The surface that this nanobody covers is mostly helical. On one side, a tryptophan and an isoleucine lie near a short loop; on the other, a helix presents asparagines and arginines among nonpolar residues. The surface belongs to a VapC family toxin of a type II toxin-antitoxin system, from an unclassified Sphingomonas.

Target sequence: MFYLDASAAVAAIAQEVHSEAMWQWLDEHAVDPILCSGWTGTEVASALSIKVRTGAYSMEDRVVAWNNWRRLRDASLADIAVIPEHFETATRFLDRPDLGLRAGDALHIAIAESGGLRLVTFDTQMADAALQLGVPVEAL

Starting nanobody: QVQLVESGGGLVQPGGRLRLSCAASGFTSKLYIIQWYRQSPGTERELVAAIVPSTGSTDYGDSVKGRFTISRDNAKTTVYLEMNSLKPEDTATYYCSAFVKGRNYWGRGTQVTVSS

This is the structural model for those sequences.
């Protein structure tokens, strides 16, 4: 079973350097359970907001991209609920400053760990930290 | 090369019906999303309906729920928009869009005019 972070989700709905690899991966795993969380969705919304602010997207582009996310999520992904224990686990992961984790990244790793899920991410720092914490990472 | 061809637009009286067609081809992925958007002069483009042909999953804009139905003919890769109980505010250019591999492709649009 797989869990998508925001970098993977954004690669699926926008033209990013990793988009080709992400769509190839999605096609190869079309019958496999792929999960995301409300946190993934919040970070997708944040990434699209940034694209508008920086001028990469118009407001119309953001609406279309968000609609694409909603359709992809509802048709092809399953939701894992974010629960209080995920925040406690993420906090514990952050006790290791050597990992270089940000709070949002630690939360993704905590969610994946709790579900026994394989993390799907293009963020190499998050991927390296996940492996050091014993959370498996999907090769992309 | 993704190709999208809309048809079925026209002039209709309030309360009338129309069926739009989008002939879609050229996809290199099993996962793609077909959408209908519409735009009136001076307004933003708005989502009307969406379908994921592989699963049959659908979604609708709030202003058309209960009146419009999106459907597919998987054998011919054609997507339909059945529009019932049409109102003057439904007057717009209707665009078929395909989302695949992170990119939206757009048809040329078909005009729907609802007027007495």
């Amino acid at each position: 079973m797989f869990y998508l972070d925001a970098s993977a989700a954004v690669a699926a709905i926008a033209q990013e350097v990793h988009s080709e690899a992400m769509w190839q991966w999605l096609d190869e795993h079309a019958v496999d359970p792929i999960l995301c969380s409300g946190w993934t969705g919040t970070e997708v919304a944040s990434a699209l907001s940034i694209k508008v602010r920086t001028g990469a997207y118009s407001m119309e582009d953001r609406v279309v991209a968000w609609n694409n996310w909603r359709r992809l999520r509802d048709a092809s992904l399953a939701d894992i609920a974010v629960i209080p224990e995920h925040f406690e686990t993420a906090t514990r992961f952050l006790d290791r400053p050597d990992l270089g984790l940000r709070a949002g990244d630690a939360l993704h790793i905590a969610i994946a760990e709790s579900g026994g899920l394989r993390l799907v991410t293009f963020d190499t720092q998050m991927a390296d930290a996940a492996l050091q914490l014993g959370v498996p990472v999907e090769a992309l | 090369q993704v190709q999208l061809v809309e048809s079925g637009g026209g002039l209709v009286q309030p309360g009338g019906r129309l069926r739009l067609s989008c002939a879609a081809s050229g996809f290199t992925s099993k996962l793609y999303i077909i959408q209908w958007y519409r735009q009136s002069p001076g307004t933003e483009r708005e989502l009307v309906a969406a379908i994921v042909p592989s699963t049959g999953s659908t979604d609708y804009g709030d202003s058309v729920k209960g009146r419009f139905t999106i459907s597919r003919d998987n054998a011919k890769t054609t997507v339909y928009l059945e529009m019932n109980s049409l109102k003057p505010e439904d007057t717009a250019t209707y665009y078929c869009s395909a989302f695949v591999k992170g990119r939206n492709y757009w048809g040329r649009g078909t005009q729907v005019t609802v007027s007495s």

Residues are numbered sequentially along each chain, not by an antibody scheme. In the starting design, the binder's CDR1 loop reaches from target Trp23 and Asp27 across to Asn68 and Arg71. CDR2 meets target Arg70, Arg71 and Ala75, while CDR3 covers Ile13, Gln15, Trp23 and Asn68. The framework adds contacts with target Glu60, Val64 and Asn67.

All structures and binding outcomes here come from a model's predictions, and none has been measured experimentally. Each variant is built on the best design so far and compared with it.

## Variant 1: Positions 35 and 52

Q35D+V52L ranks worse than the starting design. In CDR1, Gln35 hydrogen-bonds to target Asn68, whereas Asp35 forms a salt bridge with target Arg71. In CDR2, Leu52 rests on target Ala75 as valine did. The new charge pair may not repay the lost hydrogen bond and the cost of stripping water from a carboxylate, but the two changes cannot be judged separately.

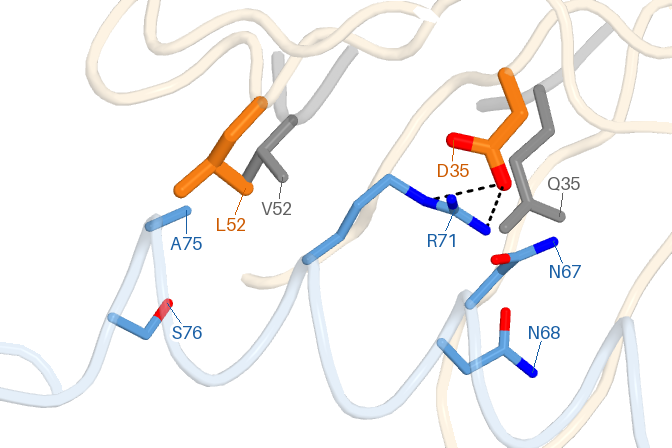
Q35D+V52L near target Asn68, Arg71 and Ala75, with old side chains in gray, new ones in orange and target residues in blue. Throughout, dashed lines are the polar contacts of just the one model drawn; the description keeps to bonds found in a majority of the models.

## Variant 2: Position 29

S29H leaves the ranking essentially unchanged. The CDR1 histidine keeps serine's hydrogen bond to target Asp27 and adds packing against that residue and Trp23. Binder Leu31 gains contacts too, but Gly102 loses a backbone hydrogen bond to target Gln15. Gains and losses may cancel, and the starting design stays.

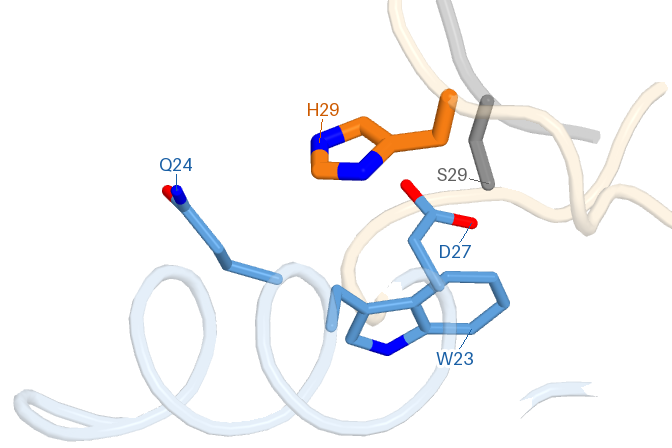
S29H beside target Trp23, Gln24 and Asp27.

## Variant 3: Position 59

D59L is predicted to bind worse. Asp59 in CDR2 forms salt bridges with target Arg70 and Arg71. Leucine preserves the packing against Arg71 but loses both charge pairs, apparently without offering enough in return.

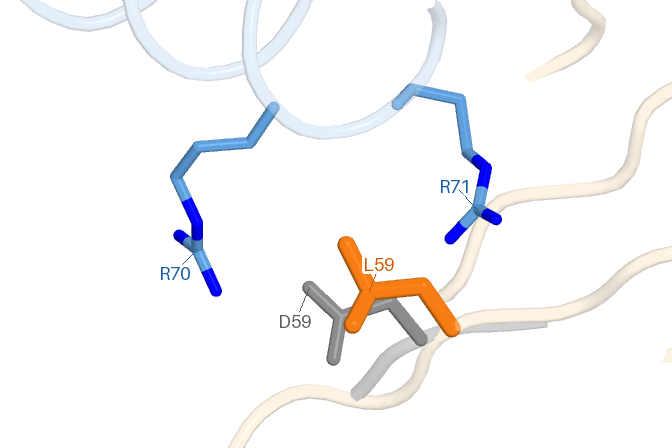
D59L beside target Arg70 and Arg71.

## Variant 4: Position 52

With V52Y, the nanobody is far less likely to bind, by the model. Tyrosine keeps the contact with target Ala75 and adds a hydrogen bond to Ser76. However, binder Asp59 now lies near the like-charged target Asp74, and binder Lys101 loses its backbone bond to target Gln15. The large ring may shift the way the whole nanobody sits.

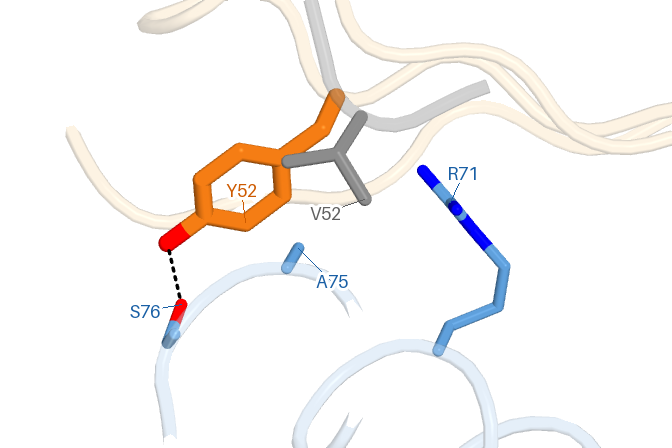
V52Y with target Arg71, Ala75 and Ser76.

## Variant 5: Positions 57 and 99

S57G+F99I ranks far worse, and the model cannot place the binder reliably. Ser57 in CDR2 only grazes the target, whereas Phe99 in CDR3 nestles among target Ile13, Trp23 and Asn68. Trading that broad ring for a shorter, beta-branched side chain is the likelier cause, although glycine could also loosen CDR2.

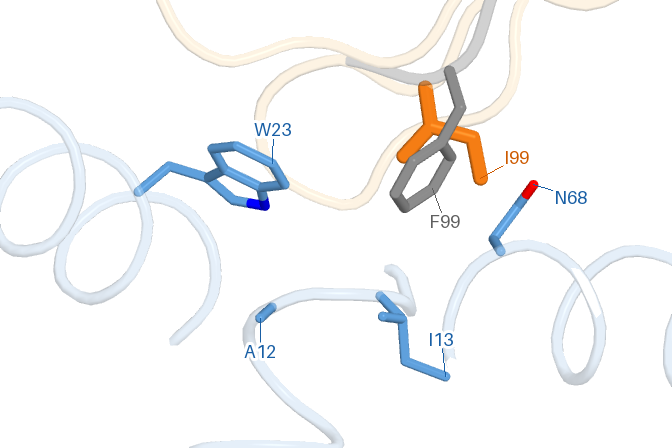
F99I among target Ala12, Ile13, Trp23 and Asn68.

## Variant 6: Position 33

The model predicts worse binding for I33M. Ile33 in CDR1 lies against target Arg71, and methionine reaches both Arg71 and Asn68, while binder Leu31 gains contacts as well. These contacts do not explain the result; one possibility is the cost of immobilizing a more flexible side chain.

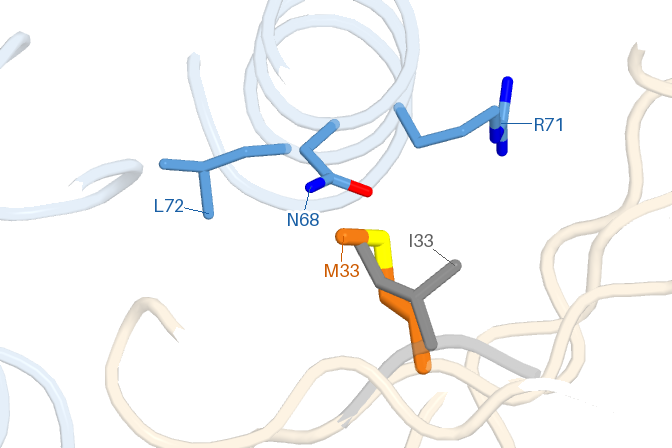
I33M with target Asn68, Arg71 and Leu72.

## Variant 7: Positions 55 and 99

T55N+F99L ranks better and becomes the best design so far. Thr55 in CDR2 hardly reaches target Ala75, but asparagine hydrogen-bonds to its backbone. Leu99 stays against target Trp23 and Asn68 while giving up Ile13.

Elsewhere, binder Leu31 gains contacts with target Leu26 and Asp27, and binder Ile33 meets target Leu72. The backbones of binder Lys101 and Gly102 each lose a hydrogen bond to target Gln15. The new CDR2 bond and closer CDR1 packing plausibly outweigh the losses, though neither change is tested alone.

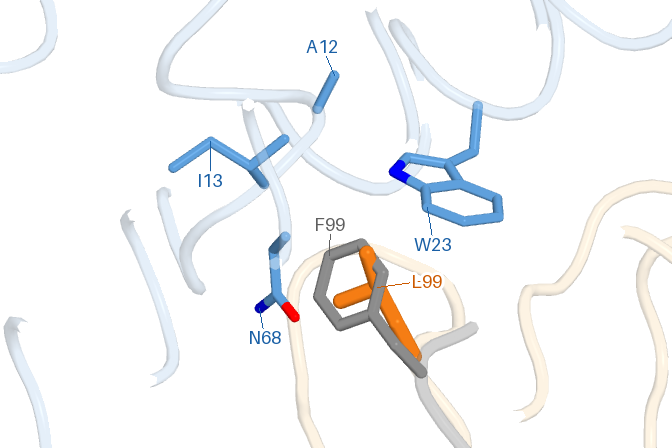
F99L among target Ala12, Ile13, Trp23 and Asn68.

## Variant 8: Positions 57 and 100

S57G+V100Y is less likely to bind, by the model. Binder Ser57 now sits against target Ala75, and glycine gives up that contact. In CDR3, Tyr100 only brushes target Trp23, as valine did, and binder Leu31 loses its backbone bond to target Asp27. The pair seems to remove useful contacts while adding bulk that goes unused.

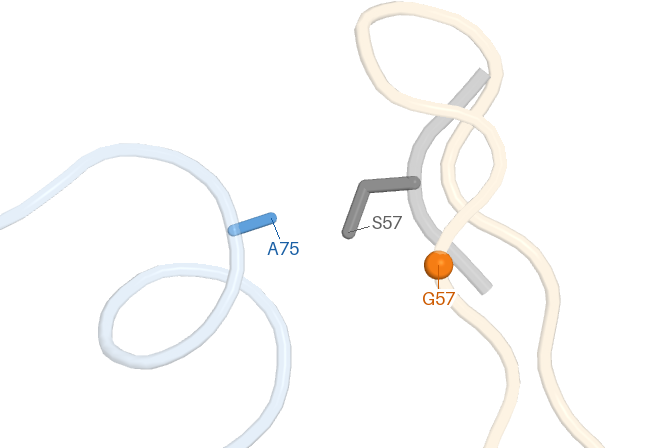
S57G beside target Ala75.

## Variant 9: Positions 31 and 99

Predicted binding is far worse for L31S+L99A, which yields no dependable complex. Both leucines lie against target Trp23, with Leu31 also touching target Leu26 and Leu99 touching Asn68. Shortening them together probably strips away much of the nonpolar cover around the tryptophan.

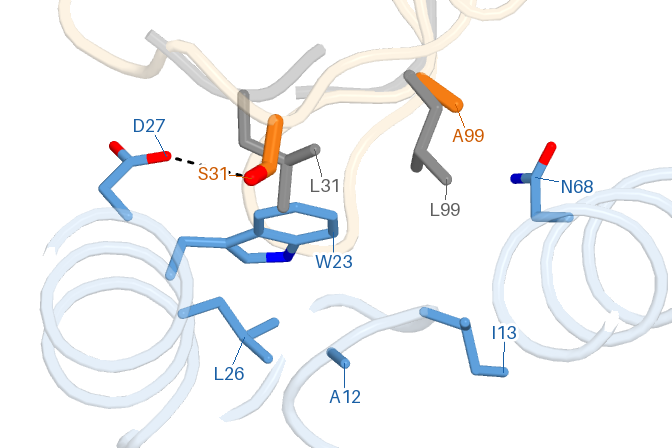
L31S+L99A with target Ile13, Trp23, Leu26, Asp27 and Asn68.

## Variant 10: Position 99

L99H ranks far worse. Histidine keeps leucine's contacts with target Trp23 and Asn68, reaches Ile13, and hydrogen-bonds to Asn68 and the backbone of Ala12. Binder Ile33 and Asn104 lose their packing on target Leu72 and Val64, respectively. Burying a polar ring in this largely nonpolar site may cost more than the hydrogen bonds return.

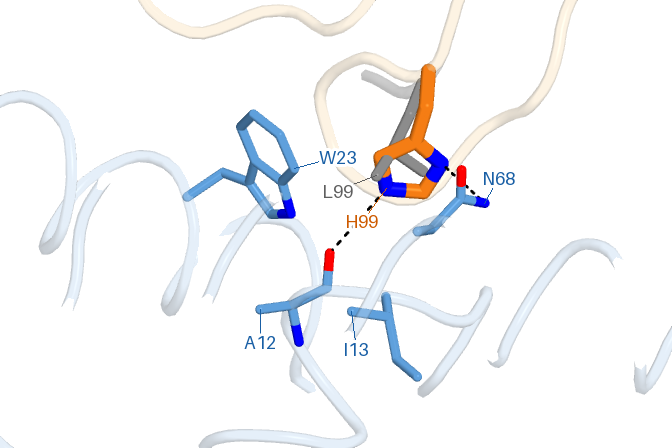
L99H among target Ala12, Ile13, Trp23 and Asn68.

## Variant 11: Positions 99 and 101

By the model, L99R+K101N is far less likely to bind, and no convincing arrangement of the two proteins emerges. Arginine would bring a charge into leucine's place beside target Trp23. Asparagine shortens the CDR3 lysine that lies along target Glu20 and Trp23. A buried charge is a plausible cause, but this pair does not isolate it.

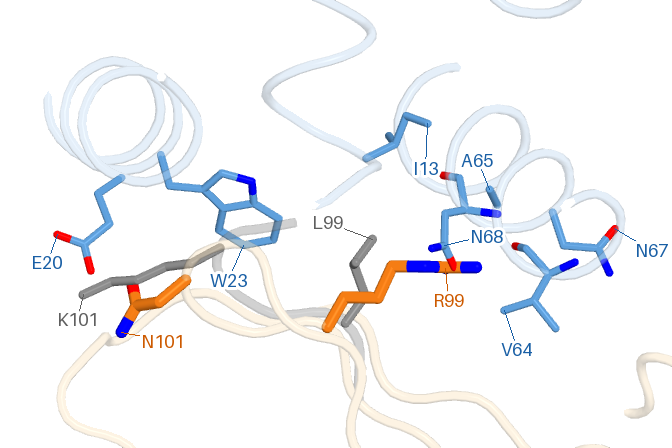
L99R+K101N laid onto the earlier design's pose, near target Ile13, Glu20, Trp23 and Asn68.

## Variant 12: Position 102

G102L is predicted to bind far worse, with the binder's position left uncertain. In the best design so far, Gly102 in CDR3 approaches target Gln15 closely enough for a hydrogen bond between their main chains. Leucine probably needs more room than this close approach allows.

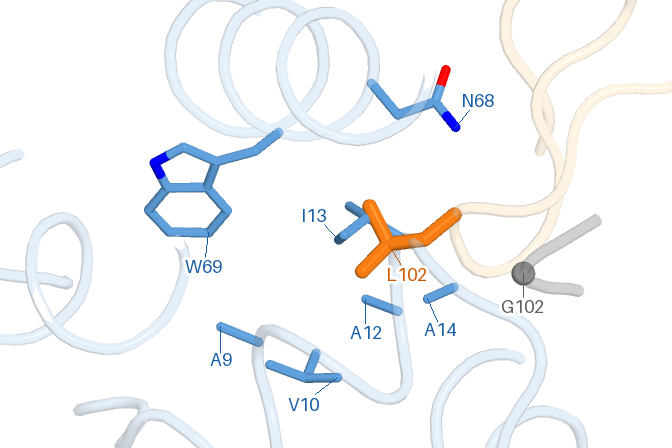
G102L laid onto the earlier design's pose, near target Ala12, Ile13, Ala14, Asn68 and Trp69.

## Variant 13: Positions 99 and 101

L99F+K101N ranks about level with the best design so far and is not kept. Phe99 regains target Ile13, while Asn101 gives up lysine's packing along target Glu20 and Trp23, so the effects may offset each other. That Asn101 is tolerated here points to arginine as the main problem in variant 11.

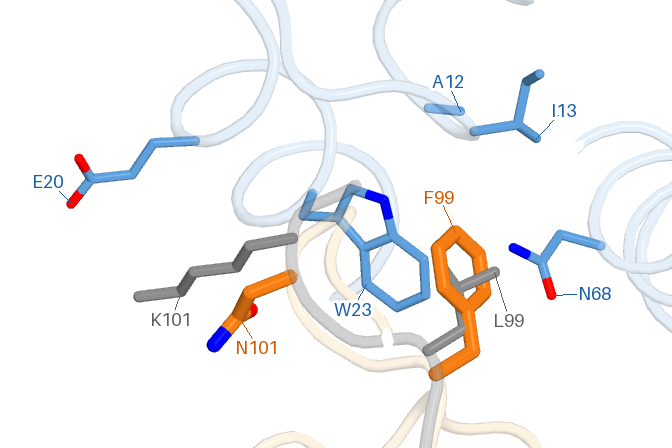
L99F+K101N with target Ile13, Glu20, Trp23 and Asn68.

## Variant 14: Position 58

T58Y is predicted to bind better and is carried forward. Neither threonine nor tyrosine at this CDR2 position makes a consistent contact with the target, so the interface contacts do not explain the gain.

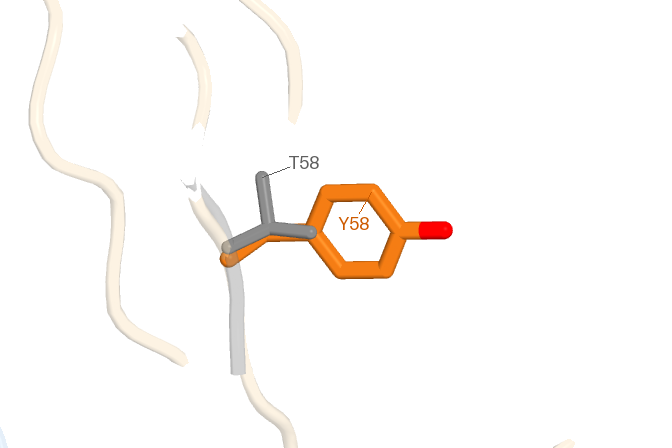
T58Y, with no target residue close enough to be drawn.

## Variant 15: Positions 99 and 102

With L99F+G102A, the design ranks better, and both changes are kept. Phe99 adds target Ile13 to its contacts with Trp23 and Asn68. Where glycine offered a main-chain hydrogen bond, Ala102 fits against target Ile13, Ala14 and Gln15, though binder Asn104 loses its packing on target Val64. A methyl group may fill a space too small for leucine, but its share of the gain is not isolated.

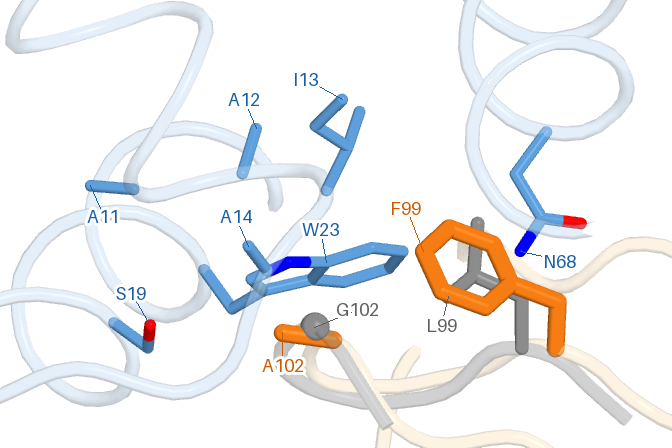
L99F+G102A with target Ile13, Ala14, Trp23 and Asn68.

## Variant 16: Position 31

L31F makes no appreciable difference to predicted binding, so leucine stays. Phenylalanine remains against target Trp23 but exchanges Leu26 for Leu72, which binder Ile33 then stops touching. The larger side chain seems mainly to redistribute the packing.

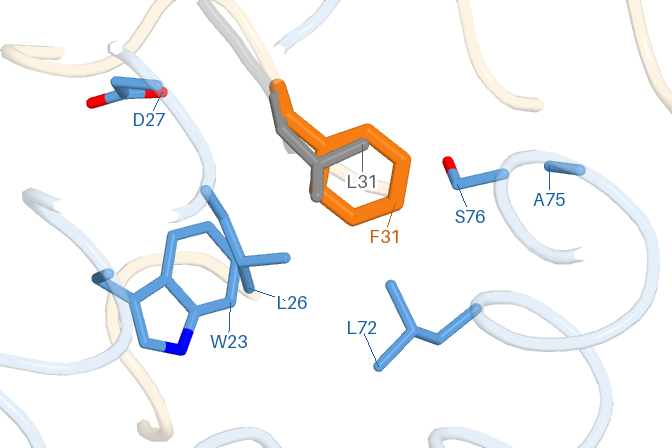
L31F with target Trp23, Leu26, Asp27 and Leu72.

## Variant 17: Positions 57 and 99

S57T+F99I ranks far worse and gives no trustworthy bound structure. Binder Ser57 at this stage hydrogen-bonds to target Arg71 and touches Ala75, and threonine's extra methyl could disturb that fit. Still, both variants containing Ile99 fare alike, which suggests that isoleucine's shape poorly suits the site formed by target Ile13, Trp23 and Asn68.

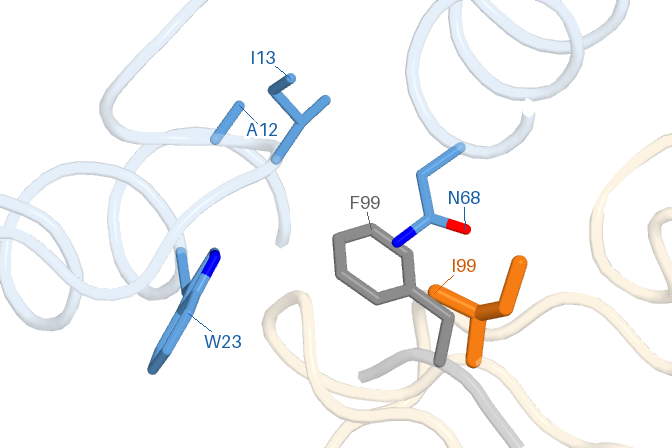
F99I among target Ala12, Ile13, Trp23 and Asn68.

## Variant 18: Position 59

D59F is more likely to bind, by the model, and is kept. By now binder Asp59 forms a salt bridge only with target Arg70, which phenylalanine trades for packing against Arg71. Binder Leu47 also gains contact with target Arg71, and binder Lys30 with target Asp27.

An aromatic face can interact favorably with arginine's flat, charged group, which may explain why phenylalanine helps where leucine did not. The setting differs too, since leucine replaced an aspartate that paired with both arginines.

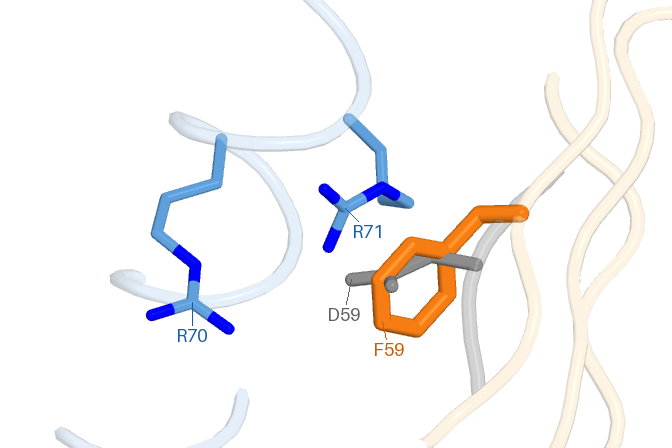
D59F beside target Arg70 and Arg71.

## The resulting design

Variant 18 is the best design overall and ranks far better than the start, with a confidently predicted interface. It carries T55N+T58Y+D59F+G102A, position 99 having returned to phenylalanine.

Final sequence: QVQLVESGGGLVQPGGRLRLSCAASGFTSKLYIIQWYRQSPGTERELVAAIVPSNGSYFYGDSVKGRFTISRDNAKTTVYLEMNSLKPEDTATYYCSAFVKARNYWGRGTQVTVSS

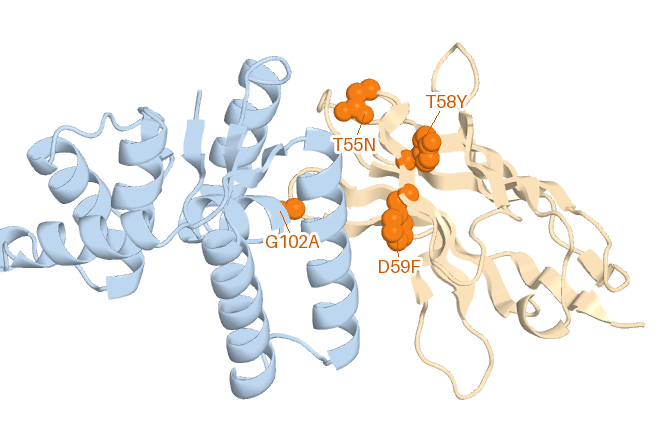
The final complex, with the target in pale blue, the binder in pale orange and the side chains that differ from the start as orange spheres.

## What this target wants

The predictions favor nonpolar cover around target Trp23, supplied by leucine or phenylalanine at binder positions 31 and 99. Beside the target's Ala14 and Gln15, they favor a small residue at binder position 102, with alanine in the best design.

Along the helix bearing target Arg71, the favored design combines packing with neutral hydrogen bonds. Binder Ile33, Leu47, Ala50 and Phe59 surround that arginine, while Gln35 and Asn104 bond to target Asn68, and framework Tyr37 and Trp106 cover target Val64. Around target Ala75, the binder keeps compact side chains at 52 and 57 and an asparagine at 55 that reaches the target backbone. Tyrosine at 58 is favored without an evident contact.

The predictions argue against histidine at 99 and, from paired changes, probably against arginine, alanine and isoleucine there. They also disfavor the bulk of tyrosine at 52 or leucine at 102, as well as methionine at 33 and leucine at 59. Added contacts alone are a poor guide on this surface, since several variants gain them and still rank worse.